Side-chain recognition between a minibinder and a plant cytochrome b5 domain protein

The target was a cytochrome b5 heme-binding domain-containing protein from Mesangiospermae, or possibly one domain of it.

Target sequence: MRVVFRKLWKIEDLAMYNGTDADGSPILLGILGSVFDVTKGRSHYGPGGGYHHFAGRDASRAFVSGNFTGDGLTDSLHGLSSVEVKSVVDWRDFYNRSYM

Starting sequence of the 72-residue minibinder: MFEDFNPKELIKILDALSEQFDKLEKKSPDDPDIYIAKQFLKQAKKFAKKGDKEKLKSFVKMLRKVAKTFAQ

Folding the sequences together gives this model.
Amino acid sequence: MRVVFRKLWKIEDLAMYNGTDADGSPILLGILGSVFDVTKGRSHYGPGGGYHHFAGRDASRAFVSGNFTGDGLTDSLHGLSSVEVKSVVDWRDFYNRSYM
Amino acid sequence: MFEDFNPKELIKILDALSEQFDKLEKKSPDDPDIYIAKQFLKQAKKFAKKGDKEKLKSFVKMLRKVAKTFAQ
């Protein structure tokens, strides 16, 4: 496992960056402990956008479970198959290439 | 604004969304949010095969919003 951190993020701190602030704060998204700036995708990650439920959240599990509710937005991989875990890793790598 | 469709109707909507995103990809082949949508379409089809109606509804709701944003 490789972990790339610039800053340790608490859930409540990450949640502040969900695209609802008027002050131009970035929109952030967490995957496997990495945090990605998705602000350039504000039309999708901001309020009313189809990906808004990921904004300010750790979405690791949700990418494979399809549970986009509050308890489904978690970094827990418990009970996922090896194929599903690889899929989450592939998602993190995609965001690293596309948003950071 | 929750839509109450049966699984066969949701699958028809998924097929229509697949066509829309294929067209969008041809116009913007490097757009990451189109790539993301197409991967979610694959997942939604897997949940449709499993008969997981609630997950299928969640994906369709998300993907319709994404497609609407690209149409603006």

All structures and binding effects described here were predicted by computation, not measured.

Introducing F40L + M62F into the binder sharply lowered its predicted affinity. Phe40, in the binder's second helix, had rested against the target's Tyr51, Phe54, Phe63 and Trp91, whereas leucine reached only Trp91. In the third helix, Phe62 gained target Phe54 but gave up His53. Removing a ring from an aromatic cluster was a plausible cause, although the two mutations were not separated. The starting design remained the parent sequence.

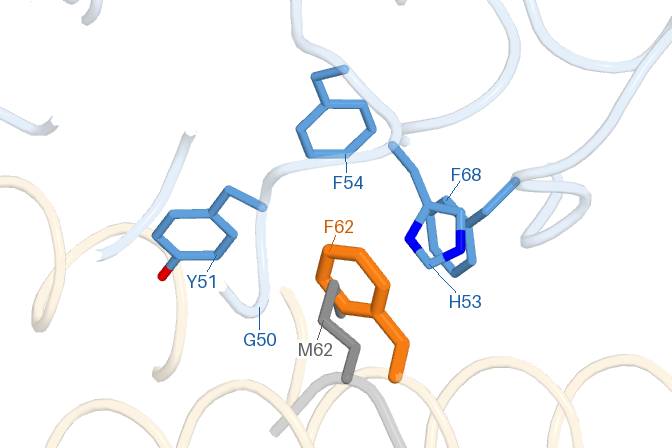
M62F with target Gly50, Tyr51, His53, Phe54 and Phe68, showing the old side chain in gray, the new one in orange and the target's residues in blue. Throughout, dashed lines are the polar contacts of just the one model drawn; only those that persist from model to model count as bonds in the text.

The predicted effect of Q39K + T69V on binding was negligible. Lysine lay against target Trp91 as glutamine had, and valine preserved threonine's contacts with target Ser43 and His44. Valine has nearly the shape of threonine, suggesting that the hydroxyl mattered little here. Neither mutation was retained.

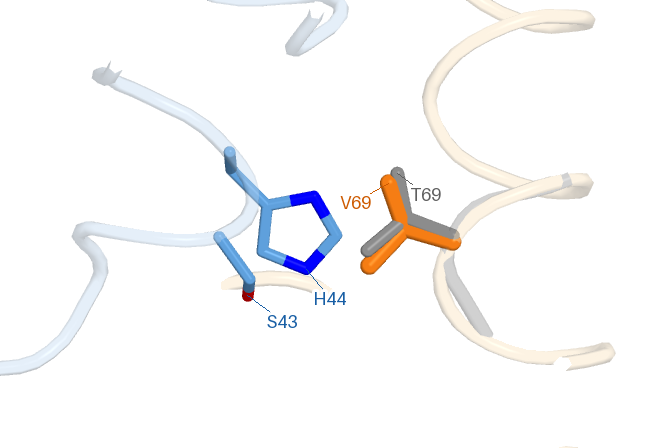
T69V beside target Ser43 and His44.

Modelled binding with I36M + K65Y worsened greatly, and the pair was discarded. Binder Ile36 had fitted among target Tyr51, Trp91, Phe94 and Tyr95, and methionine lost Tyr95. Tyr65 formed new hydrogen bonds to target His44 and the Gly50 backbone, but binder Asp33 lost its backbone hydrogen bond to Tyr51. A flexible methionine may have filled the aromatic site less well than branched isoleucine, or the bulky tyrosine may have displaced its neighbors.

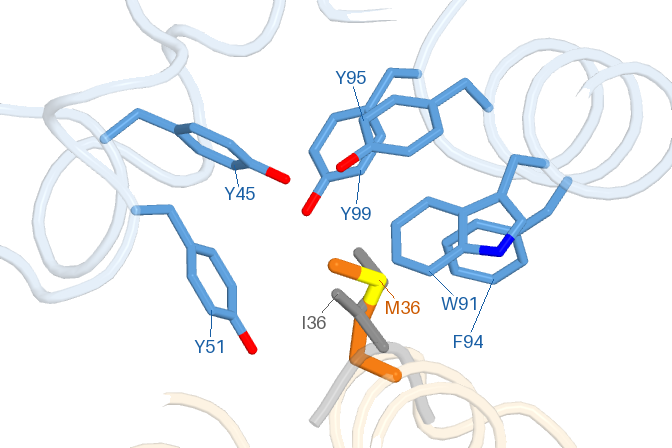
I36M among target Tyr51, Trp91, Phe94 and Tyr95.

Relative to the parent sequence, L41A + S58N strengthened the predicted association. Binder Ser58 had simply touched target Phe68. Asparagine kept that contact and added a hydrogen bond to the backbone of Gly66, a suitable use of an amide beside a target loop. Binder Met62 also reached target Phe54. Position 41 had no lasting target contact with either residue, though an indirect contribution could not be excluded. Both mutations entered the parent sequence.

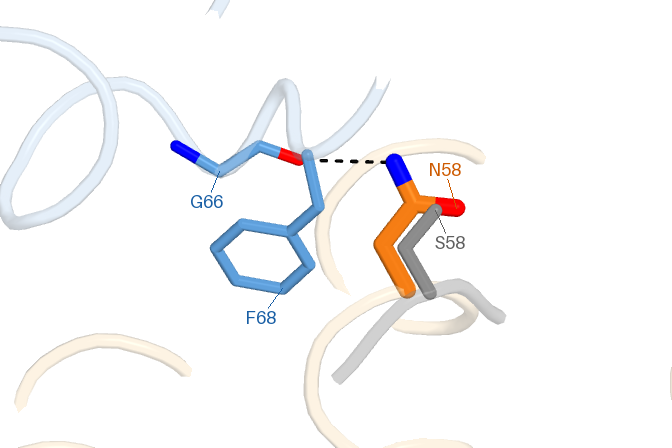
S58N beside target Gly66 and Phe68.

The next step, P32D + K55Y, was expected to leave binding about the same and was not carried forward. At the start of the second helix, Asp32 kept target Phe94 and traded proline's contact with Tyr99 for a hydrogen bond to Ser98. In the third, Lys55 had run along target Ser65, Gly66 and Asn67, while tyrosine met only Ser65. Binder Asp33 and Ala37 lost their backbone hydrogen bonds to target Tyr51, and binder Gln43 acquired one to Trp91, so gains and losses may have balanced.

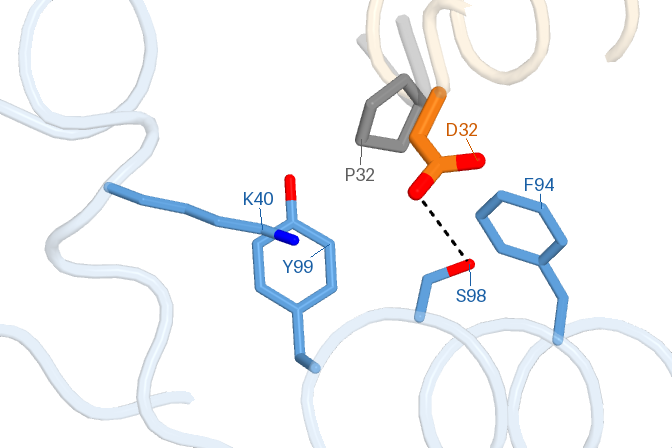
P32D with target Phe94, Ser98 and Tyr99.

Introducing I36M + V66N greatly reduced the computed affinity, so the parent sequence stood. Methionine this time retained all four aromatic partners of Ile36. Binder Val66 had lain against target Gly50 and Tyr51, and asparagine instead hydrogen-bonded to His44 and Tyr51. The contacts alone did not explain the decline. Burying an amide in place of valine may have cost more in lost hydration than the bonds repaid, but I36M, common to two large losses, was also suspect.

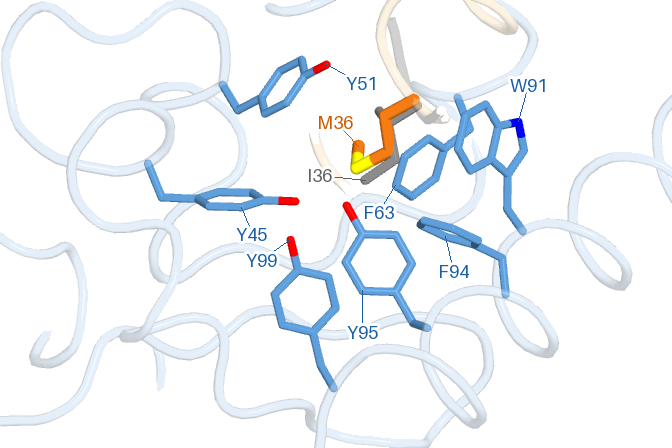
I36M with target Tyr51, Phe63, Trp91, Phe94 and Tyr95.

The predicted effect of A37Y + V66Q was strongly unfavorable, and both were dropped. Binder position 37 kept its backbone hydrogen bond to target Tyr51, but the added ring found no partner. Gln66 bonded to target His44 and the backbones of Gly50 and Tyr51, while binder Lys55 lost target Gly66 and Asn67. A second amide replacing Val66 had thus accompanied a large loss, consistent with a preference for a compact nonpolar residue, although crowding by Tyr37 was also possible.

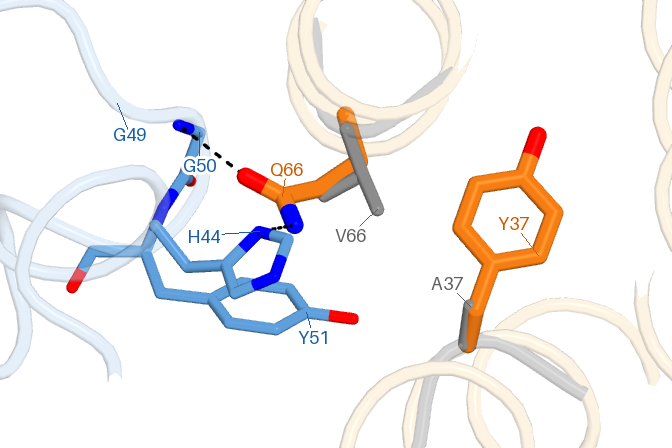
V66Q and A37Y near target His44, Gly49, Gly50 and Tyr51.

Computed binding with Y35I + F70H worsened, though less severely. Ile35 still touched target Phe94, and His70, near the binder's end, added a hydrogen bond to phenylalanine's former partner, target His44. Elsewhere, binder Pro32 lost Phe94 and binder Gln43 lost its bond to the target's Val64 backbone. The larger aromatic side chains may have covered these outer sites better, and both stayed in the parent sequence.

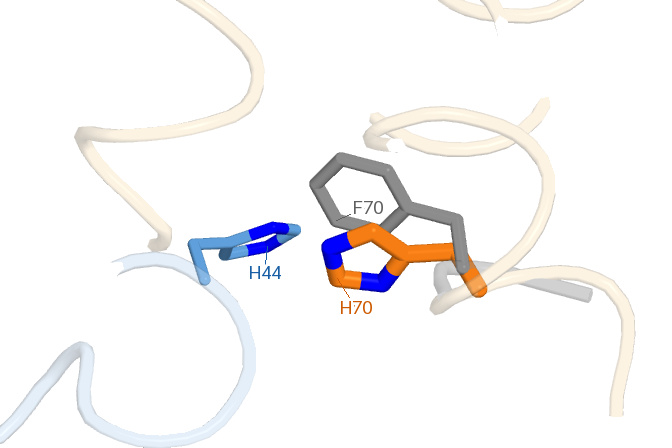
F70H beside target His44.

Relative to the parent sequence, S18Q + T69V did not appreciably alter the predicted association and was set aside. Position 18, in the binder's first helix, stayed clear of the target. Val69 again matched threonine's contacts with target Ser43 and His44, reinforcing the inference that shape counted for more than polarity there.

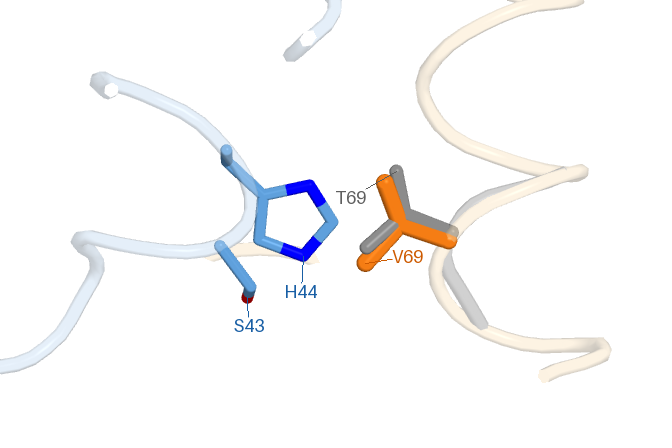
T69V with target Ser43 and His44.

The combination A37L + F40L was expected to weaken binding substantially. Leu40 merely grazed target Tyr51, where phenylalanine had engaged four rings. Leu37 lost alanine's backbone hydrogen bond to Tyr51 and made no lasting contact, and binder Asp33 lost its bonds to target Tyr51 and Tyr99. Enlarging one residue while shrinking another probably spoiled the fit around Tyr51. The pair was not adopted.

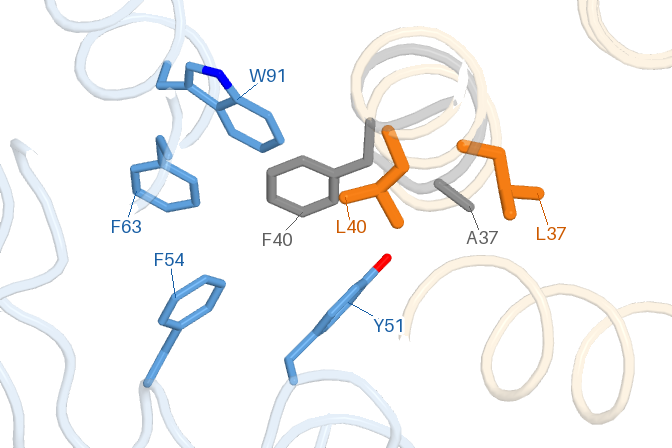
F40L and A37L with target Tyr51, Phe54, Phe63 and Trp91.

Introducing F40R + F47I lowered the predicted affinity steeply, leaving the parent sequence unchanged. Arg40 touched target Phe63 and Trp91 and bonded to the Phe63 backbone, but abandoned Tyr51 and Phe54. Ile47 lost phenylalanine's contact with target Ser65, and binder Asn58 lost its bond to target Gly66. Like leucine, the charged arginine seemed a poor substitute for a ring spanning the aromatic cluster, though its share of the loss was not isolated.

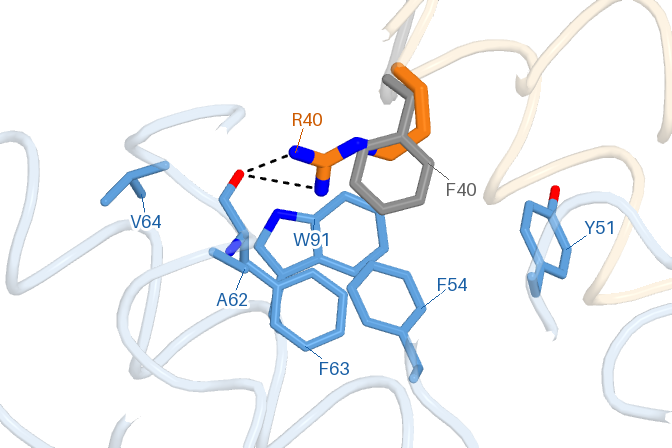
F40R among target Tyr51, Phe54, Phe63 and Trp91.

The predicted effect of M1S + F59Y was favorable, and this design became the parent sequence. The binder's first residue remained out of contact, while Tyr59 lay against target Gly66 and Phe68 just as phenylalanine had. Binder Lys65 gained target Gly49, and binder Met62 lost Phe54. The added hydroxyl may have suited a partly exposed site, but it formed no lasting hydrogen bond to the target, and the contacts left the gain unexplained.

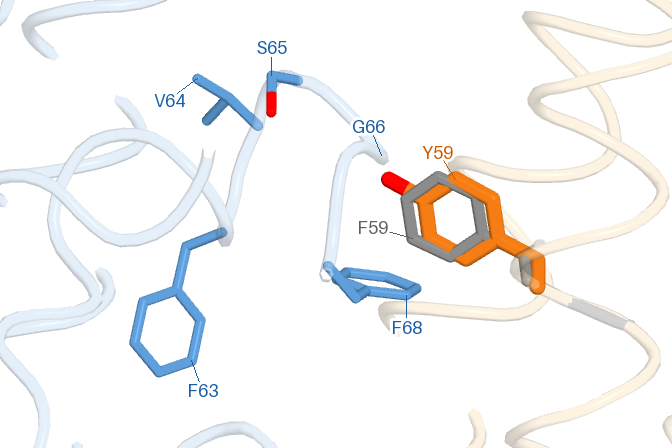
F59Y beside target Phe63, Val64, Ser65, Gly66 and Phe68.

Modelled binding with P32A + K42E held roughly steady, and neither mutation was kept. Alanine retained target Phe94 but not proline's contacts with Ser98 and Tyr99, while the charge reversal at binder position 42 lay outside the interface. Binder Asp33 and Ala37 lost their backbone bonds to target Tyr51, as they had with P32D + K55Y, suggesting that neither those bonds nor the proline was indispensable.

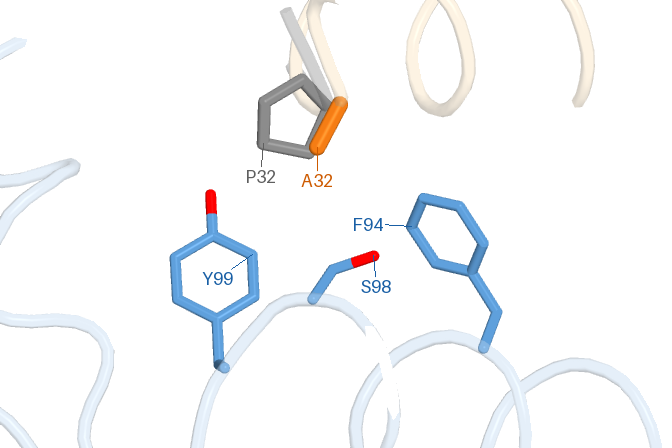
P32A with target Phe94, Ser98 and Tyr99.

Relative to the parent sequence, S18K + M62I left the computed association essentially unchanged and was not retained. Lys18 did not reach the target. Binder Met62 had stretched across target Gly50, Tyr51, His53 and Phe68, whereas the shorter isoleucine met only the last two. Hydrophobic contact with these two rings was apparently enough.

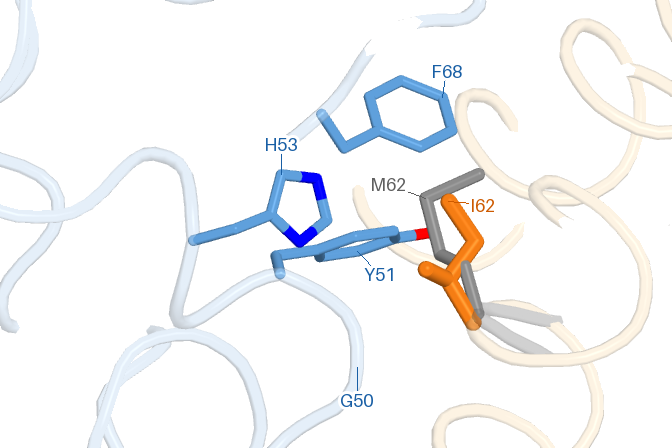
M62I with target Gly50, Tyr51, His53 and Phe68.

The pair S28F + M62I was expected to bind much as the parent sequence did. Phe28, in a binder loop, found no more of the target than serine had, and Ile62 again touched only target His53 and Phe68. The added hydrophobic surface had no evident use, and the parent sequence stood.

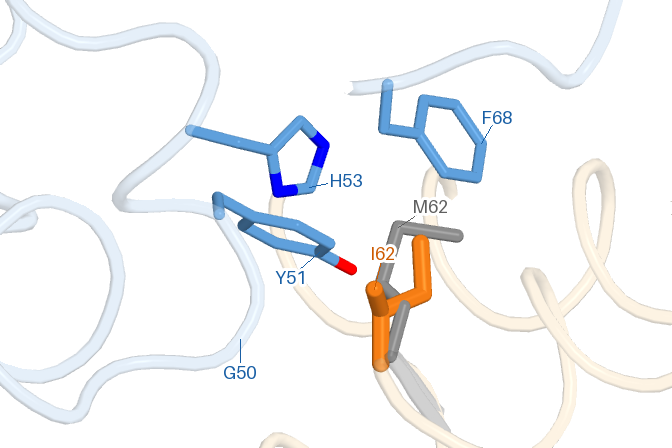
M62I near target Gly50, Tyr51, His53 and Phe68.

Introducing D15K + M62I kept the predicted affinity about level, and this pair was also left behind. The charge reversal in the binder's first helix involved no target contact, and Ile62 once more held target His53 and Phe68. Similar outcomes with three different companion mutations indicated that isoleucine was tolerated at position 62 without offering an advantage.

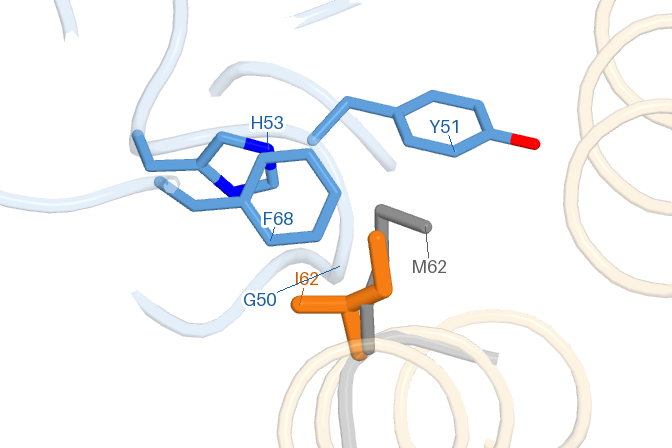
M62I beside target Gly50, Tyr51, His53 and Phe68.

The best design overall carried M1S + L41A + S58N + F59Y. It had a confidently modelled interface and was predicted to bind far better than the starting design.

Final sequence: SFEDFNPKELIKILDALSEQFDKLEKKSPDDPDIYIAKQFAKQAKKFAKKGDKEKLKNYVKMLRKVAKTFAQ

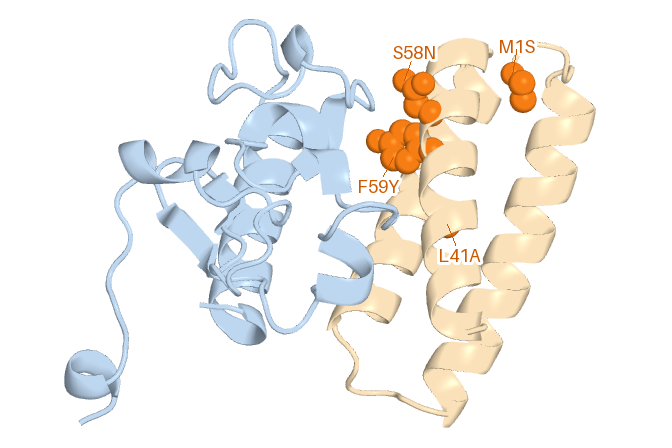
The final complex, with the target in pale blue, the binder in pale orange and side chains differing from the start as orange spheres.

The predictions favored a binder whose second and third helices covered the target's aromatic surface with closely fitting hydrophobic residues. At the center were binder Phe40, against target Tyr51, Phe54, Phe63 and Trp91, and branched Ile36, against Tyr51, Trp91, Phe94 and Tyr95. Small Ala37 and nonpolar Val66 flanked target Tyr51. Every step replacing any of these four brought a large predicted loss, though always with two mutations at once. Along the target's Gly66 to Phe68 loop, the favored binder residues were a hydrogen-bonding amide at 58 and tyrosine at 59, each gained alongside a mutation outside the interface.

The predictions also favored keeping aromatic residues at binder positions 35 and 70, and allowed methionine or isoleucine at 62, threonine or valine at 69, and some variation at 32, 39 and 55. They argued against leucine or arginine at 40, methionine at 36, bulk at 37 and amides at 66, even where the replacement added hydrogen bonds.